Nanobody variants against a molybdopterin synthase subunit

The target is the molybdopterin synthase sulfur carrier subunit from Thalassolituus.

Target sequence: MKVMLFARLRDEIGQTFIDIELPEPSNLATLKSIISENYSLLADEIQAGRVLTAINQVLCHDDQSVITSSDEVALFPPMTGG

Starting nanobody, numbered sequentially along the chain: EVQLVESGGGLVKPGGSLRLSCAASGFTDGKYVDAWFRQAPGKEREFVSAIVSIGRTSYADSVKGRFTISRDNAKNSLYLQMNSLRAEDTAVYYCARIPTERSGNAYKADMYWGQGTLVTVSS

Backbone model:
Amino acid sequence: MKVMLFARLRDEIGQTFIDIELPEPSNLATLKSIISENYSLLADEIQAGRVLTAINQVLCHDDQSVITSSDEVALFPPMTGG
Amino acid sequence: EVQLVESGGGLVKPGGSLRLSCAASGFTDGKYVDAWFRQAPGKEREFVSAIVSIGRTSYADSVKGRFTISRDNAKNSLYLQMNSLRAEDTAVYYCARIPTERSGNAYKADMYWGQGTLVTVSS
Repeated sequence: MKVMLFARLRDEIGQTFIDIELPEPSNLATLKSIISENYSLLADEIQAGRVLTAINQVLCHDDQSVITSSDEVALFPPMTGG
Repeated sequence: EVQLVESGGGLVKPGGSLRLSCAASGFTDGKYVDAWFRQAPGKEREFVSAIVSIGRTSYADSVKGRFTISRDNAKNSLYLQMNSLRAEDTAVYYCARIPTERSGNAYKADMYWGQGTLVTVSS
């Protein structure tokens, strides 16, 4: 699946999206763990709590939320003064 | 092909501690994540904790501060230290290995699962 990257996350990675092979059915926590294994810059941001997640254009905070490869997932930095 | 075997489950009183082990044997090509999941009676299997290859960890909110995941790469073993156990922690605990990278373009991600170890938290 494609995971879309926005703002600083996109700029740090140098890509508008990343390709993730997601086991199905899966959840947001599993996706974040797979991302953290393959993308150390995103892993640092996730561990620091500086990543917001949207599933199908709806912000989602529940790591147990079920996702599939047909879902659209996007990662954003939080809106802070930096 | 990797095989995973959990051990260390049992009966423990509320507030008690238990340490689960997962021995991995065989070979996993490429990058992977090791994780613990659990399934309580009548519920869906849920994420508990994960550890990536460089040692970063993550936890479900329900276990943060009580459970600690660790890995011994030399022994190819995964551990879950469970402290301050509660009745709601009663479940079958599964270790999993989640391949995160393909060497080709035709593979789907598969999880490798152990057979599970039962943890019962009861007076």

All structures and binding outcomes here are computational predictions, and none has been measured.

What does Ala50Tyr do in the binder's CDR2?

The modelled interface improves greatly. The starting design has no reliable placement on the target, whereas this one settles with Tyr50 against Ser33 in a target helix. The aromatic ring probably supplies a packing surface that alanine's methyl group cannot. This becomes the best design so far.

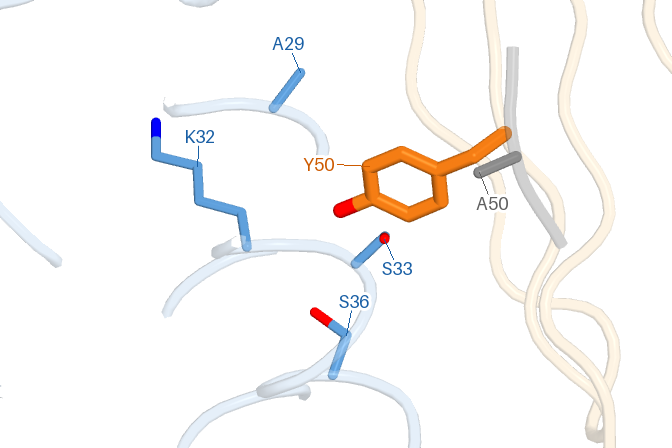
Ala50Tyr near target Ala29, Lys32, Ser33 and Ser36, with the old side chain gray, the new one orange and target residues blue. Throughout, dashed lines are the polar contacts of just the one model drawn; the text goes by what most predictions agree on, which may be fewer bonds.

With Tyr50 in place, how does Ala106Ile in CDR3 fare?

The modelled interface deteriorates sharply. Ala106 rests against Asp19 on a target strand, and with isoleucine the binder has no dependable pose. A branched, nonpolar side chain may be a poor neighbor for that acidic residue. Alanine stays.

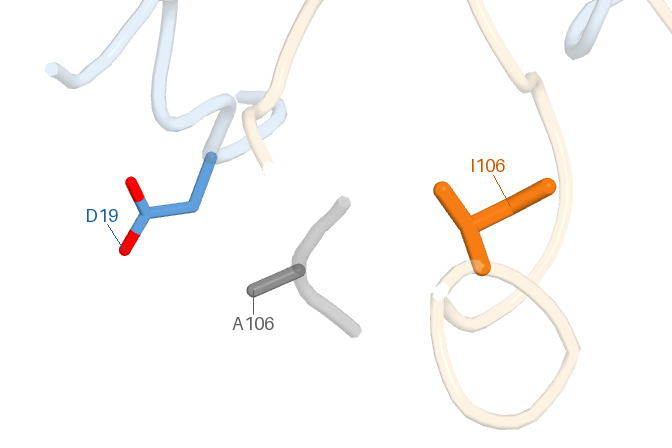
Ala106Ile beside target Asp19, with the variant laid onto the earlier design's pose.

What comes of Tyr32Lys in CDR1?

This design improves the modelled interface. Tyr32 only grazes target Glu37, while the binder's new Lys32 hydrogen-bonds to it through the backbone. Elsewhere, binder Arg56 stops packing against target Asp44. A positive charge may suit the surroundings of Glu37, although no salt bridge appears. The substitution is carried forward.

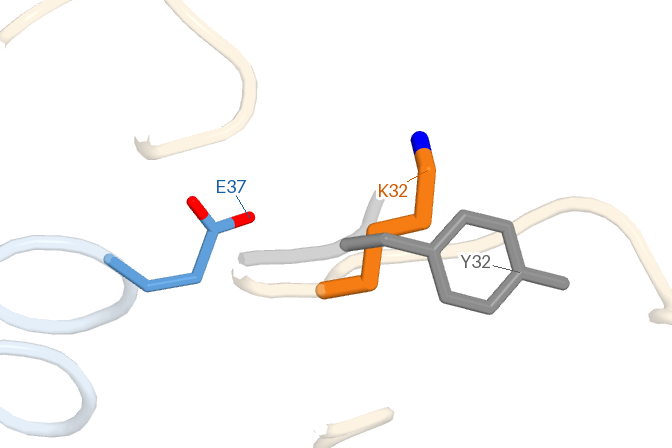
Tyr32Lys beside target Glu37.

How does the CDR3 pair Ile98Thr/Lys108Asn compare?

It brings a large deterioration in the modelled interface. In the best design so far, Ile98 lies against target Ile34 and Lys108 against target Glu21, but the variant cannot be placed with confidence. Both substitutions remove hydrocarbon surface, so either or both could be responsible. Neither is kept.

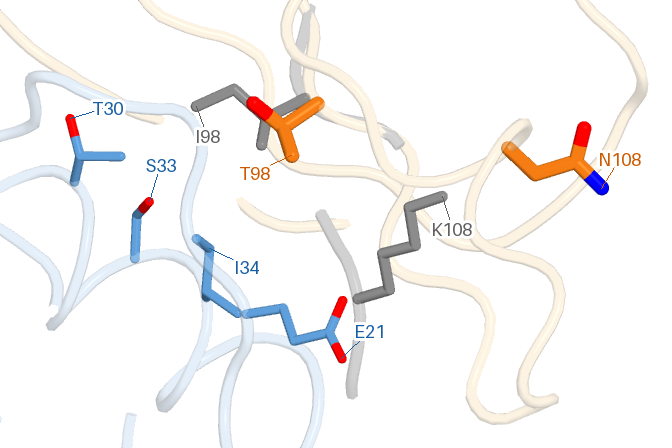
Ile98Thr/Lys108Asn laid onto the earlier pose, with target Glu21, Thr30, Ser33 and Ile34.

What happens when Val52Ile adds one carbon in CDR2?

The modelled interface deteriorates greatly. Val52 sits against Ser36 and Glu37 on the target helix, and the isoleucine design finds no settled position. Since the two side chains are chemically so alike, a tight fit at this spot is a plausible explanation. Valine is retained.

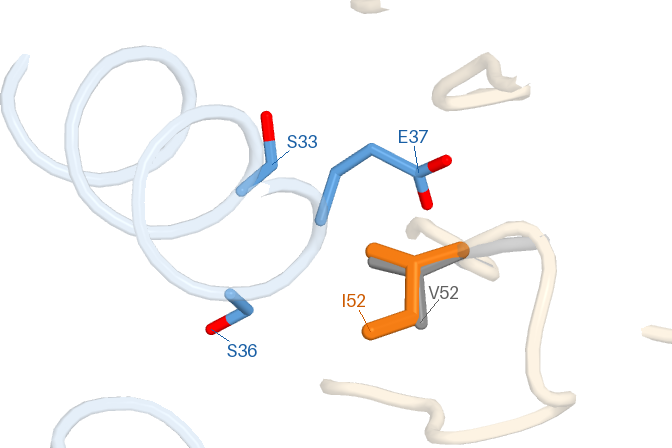
Val52Ile laid onto the earlier pose, near target Ser33, Ser36 and Glu37.

What is the effect of Thr100Ile in CDR3?

A steep deterioration of the modelled interface follows. Thr100 both touches target Ile34 and hydrogen-bonds to target Asn38. Isoleucine keeps the branched shape but lacks the hydroxyl, which may be why the binder's placement becomes uncertain. The substitution is dropped.

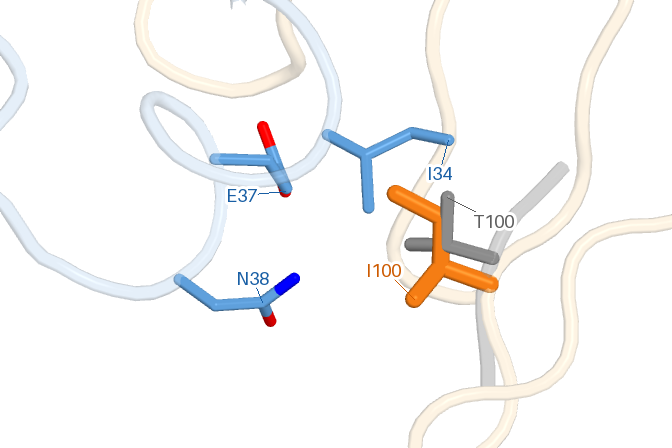
Thr100Ile with target Ile34, Glu37 and Asn38.

How does Lys108Tyr in CDR3 turn out?

The modelled interface deteriorates by a wide margin, so lysine stays. Both residues pack against target Glu21, and the contacts alone do not explain the difference. Losing a positive charge beside the glutamate is one possibility.

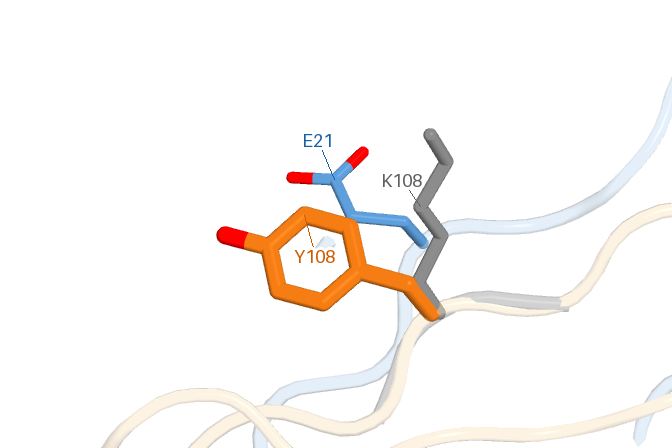
Lys108Tyr beside target Glu21.

What if Tyr50Thr/Val52Tyr moves the tyrosine along CDR2?

The modelled interface deteriorates severely. Tyr50's contact with target Ser33, and Val52's with target Ser36 and Glu37, give way to an unreliable pose. The result fits both a need for the ring at position 50 and limited room at 52, but cannot separate them. The pair is set aside.

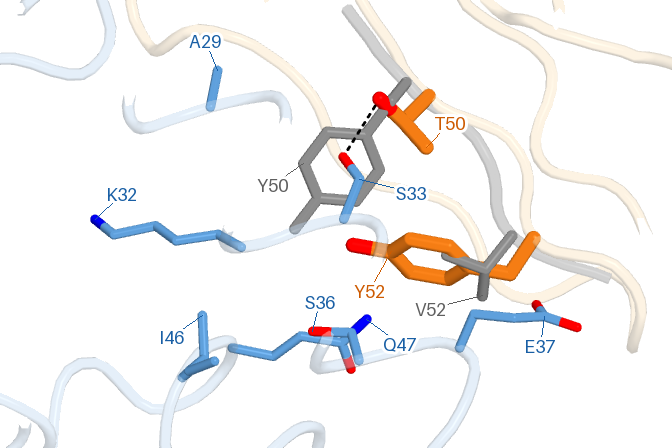
Tyr50Thr/Val52Tyr among target residues including Ala29, Ser33, Ser36 and Glu37.

What does Tyr107Ile change in CDR3?

Here the modelled interface improves. Tyr107 forms backbone-to-backbone hydrogen bonds with target Asp19 and Glu21 and leans on target Asn38 and Tyr39. Ile107 keeps all of this and adds packing against target Ile18, Ile20 and Ile34. Its branched hydrocarbon probably fits better into this nonpolar patch between strand and helix.

Nearby, binder Arg102 gains hydrogen bonds to target Gln15 and the backbone of target Asn38, which it also packs against, while binder Ala106 draws away from target Asp19. Ile107 joins Lys32 and Tyr50 in the best design so far.

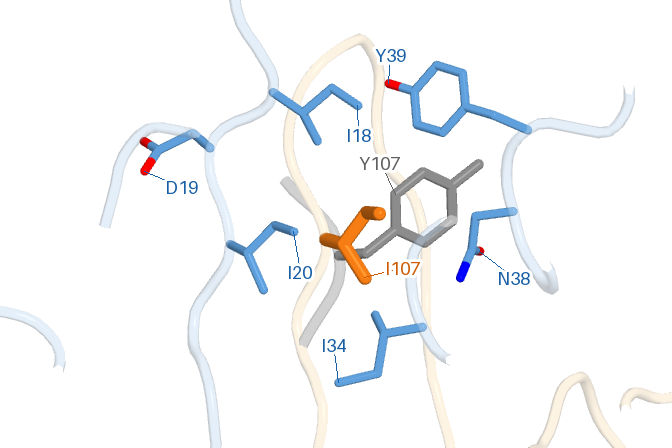
Tyr107Ile with target Ile18, Asp19, Ile20, Ile34, Asn38 and Tyr39.

And Ile107Lys at the same position?

The modelled interface deteriorates markedly. Where Ile107 nestles among target Ile18, Ile20 and Ile34, the lysine design has no convincing pose. Burying a charged amino group among those side chains would probably cost too much. Isoleucine remains.

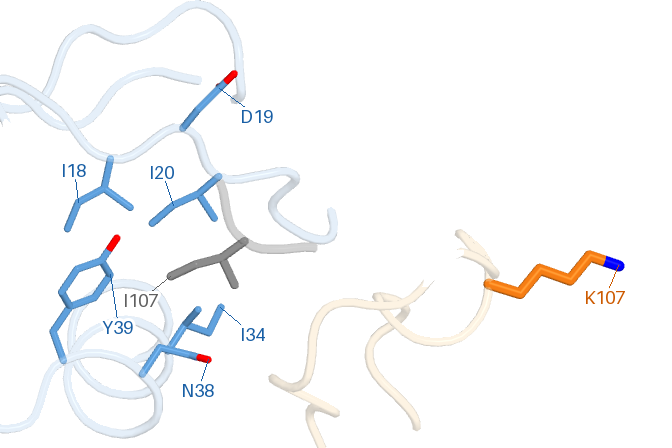
Ile107Lys laid onto the earlier pose, among target residues including Ile18, Ile20, Ile34 and Tyr39.

Where does Lys31Arg in CDR1 lead?

The modelled interface is essentially unchanged. Lys31 lies against target Glu37, and arginine does the same while adding a hydrogen bond to that residue's backbone. Either long, positive side chain seems to serve, and the extra bond brings no clear benefit. The best design so far keeps lysine.

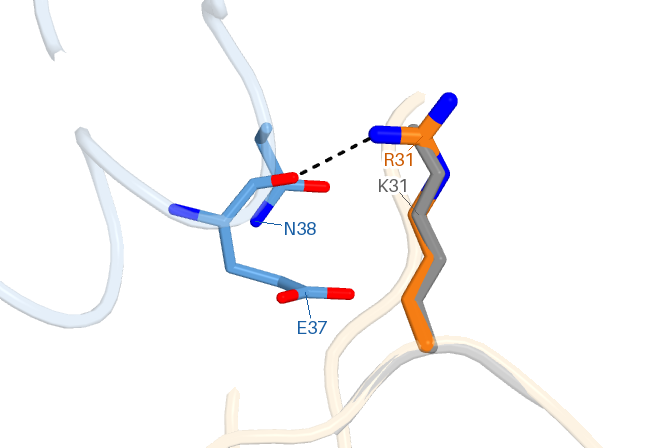
Lys31Arg near target Glu37 and Asn38.

How does the binder respond to Thr100Asp in CDR3?

Its modelled interface deteriorates sharply. Threonine's packing on target Ile34 and hydrogen bond to target Asn38 give way to an uncertain placement. Aspartate is charged, has no methyl group and normally cannot donate a side-chain hydrogen bond. Taken with Thr100Ile, this suggests that the site favors threonine's combination of hydroxyl and methyl. Thr100 is kept.

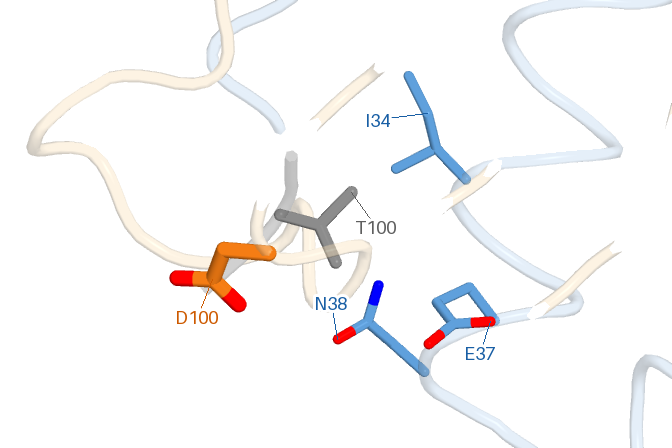
Thr100Asp laid onto the earlier pose, with target Ile34, Glu37 and Asn38.

What does Lys108Tyr do now that its neighbor is Ile107?

Again the modelled interface deteriorates greatly. Lys108 rests on target Glu21, and this time the tyrosine design cannot be positioned reliably at all. A loss in both backgrounds supports the idea that a flexible, positive side chain suits this spot. Lysine is retained.

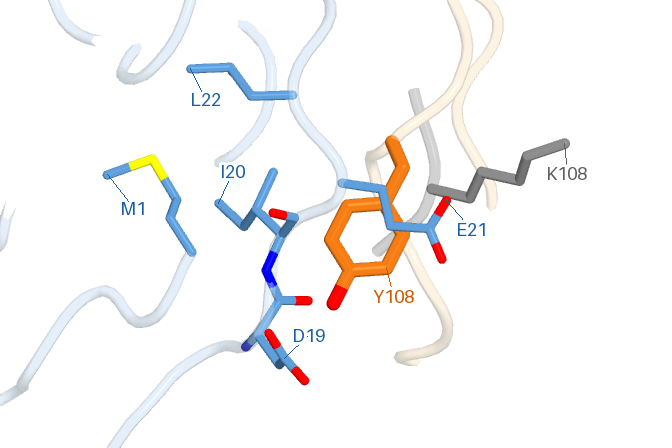
Lys108Tyr laid onto the earlier pose, near target Met1, Asp19, Ile20, Glu21 and Leu22.

What follows from Arg56Tyr/Ala106Arg, spanning CDR2 and CDR3?

The modelled interface improves, and both substitutions are carried forward. Arg56 touches target Ala43 and forms a salt bridge with target Asp44. Tyr56 trades that bridge for a hydrogen bond and spreads across target Ala43, Asp44 and Gln47. Ala106 hardly reaches target Asp19, whereas Arg106 packs against it and forms a salt bridge with target Glu21.

Elsewhere, binder Phe47 gains contact with target Asp63, binder Val52 shifts from target Ser36 to Ser33, and binder Arg102 loses its bond to target Gln15. Neither substitution can take the credit alone. Still, the accommodation of arginine suggests that Ala106Ile suffers from shape or chemistry more than size.

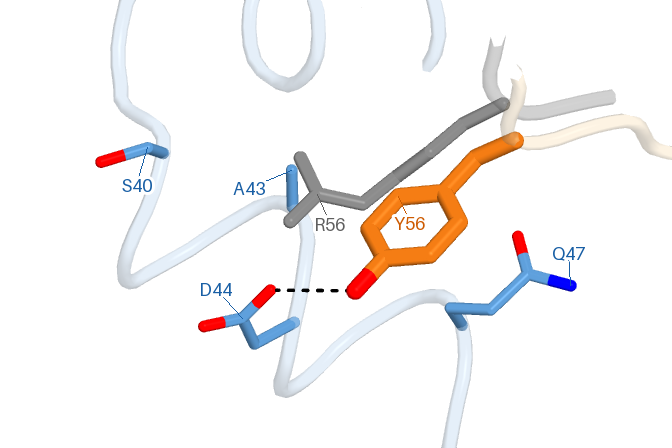
Arg56Tyr with target Ser40, Ala43, Asp44 and Gln47.

How about Val33Ser/Arg102Ile, in CDR1 and CDR3?

The modelled interface holds about level. Binder Val33 touches target Ser33 and Glu37, while serine in its place keeps only the Ser33 contact and adds a hydrogen bond to it. Ile102 preserves arginine's packing against target Asn38 and Tyr39 but loses the bond to the Asn38 backbone. Binder Tyr50 also picks up target Lys32, and binder Val52 regains target Ser36. Gains and losses may cancel, or both substitutions may be nearly neutral. The pair is not adopted.

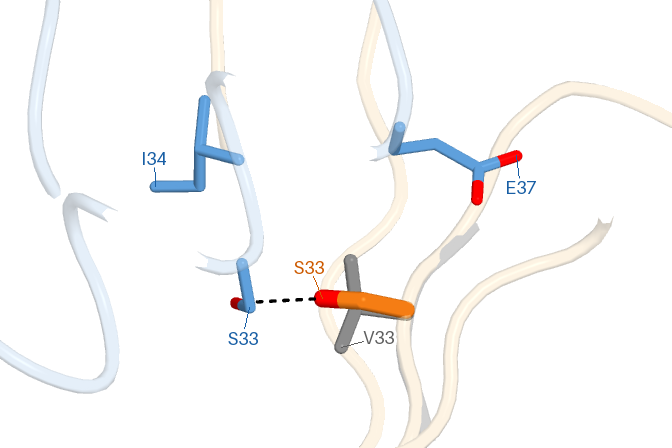
The binder's Val33Ser near target Ser33, Ile34 and Glu37.

What does Ala109Lys do in CDR3?

The modelled interface deteriorates steeply. Ala109 pairs its backbone with that of target Glu21 and tucks against target Ile34. Lys109 makes no lasting contact with the target, and binder Thr100 also loses its packing on Ile34. The long, charged side chain probably cannot fit and disturbs the loop. Alanine stays.

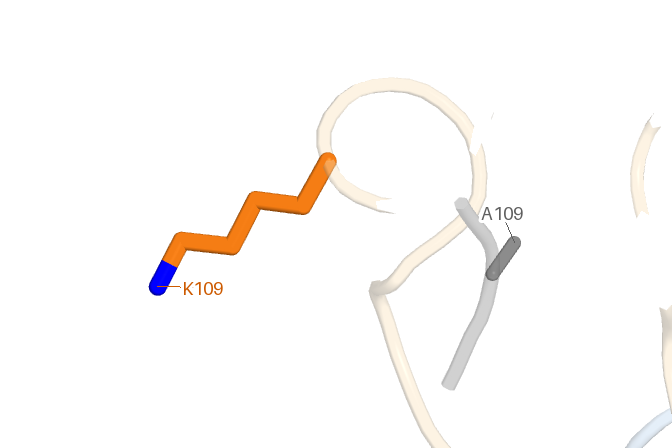
Ala109Lys, with the earlier binder laid onto the new pose and no target residue near enough to appear.

Which design is best overall?

It is the one carrying Tyr32Lys/Ala50Tyr/Arg56Tyr/Ala106Arg/Tyr107Ile. Its modelled interface is greatly improved over the start and is predicted with confidence.

Its sequence: EVQLVESGGGLVKPGGSLRLSCAASGFTDGKKVDAWFRQAPGKEREFVSYIVSIGYTSYADSVKGRFTISRDNAKNSLYLQMNSLRAEDTAVYYCARIPTERSGNRIKADMYWGQGTLVTVSS

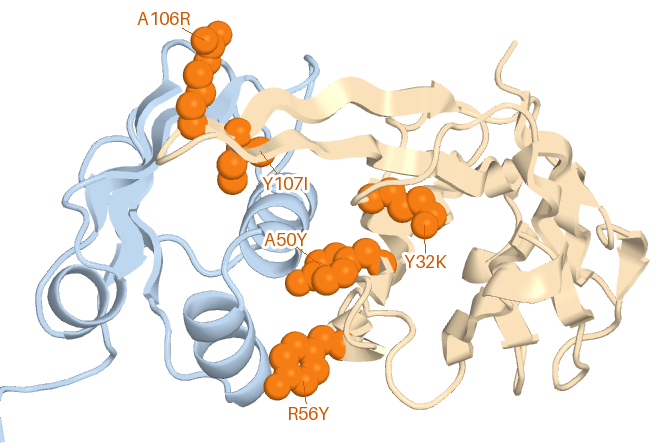
The whole final complex, with the target pale blue, the binder pale orange and the side chains that differ from the start as orange spheres.

What does this target want from a binder?

The predictions favor a CDR3 that runs along the target's strand, with the backbones of binder Asn105, Ile107 and Ala109 bonding to target Asp19 and Glu21. They favor a branched hydrophobic residue at binder position 107 for the patch around target Ile18, Ile20 and Ile34. Binder Ile98, a small Ala109 and Thr100 also gather on target Ile34, with the threonine bonding to target Asn38. Long, positive side chains at binder positions 106 and 108 appear to suit the strand's acidic face.

Along the target's helices, the favored design has an aromatic ring at binder position 50 against target Ala29 and Ser33, and a compact valine at 52. Binder Lys31, Lys32, Val33 and Ser53 surround target Glu37. Binder Tyr56, tested only together with Arg106, covers target Ala43, Asp44 and Gln47. Framework Phe47 and CDR3 Met111 extend the interface to the target's loops.

Binder positions 31, 33 and 102 tolerate the alternatives tried. The predictions argue against enlarging binder Val52, putting lysine at 107 or 109, placing isoleucine at 106 or tyrosine at 108, and exchanging Thr100 for a purely nonpolar or an acidic side chain.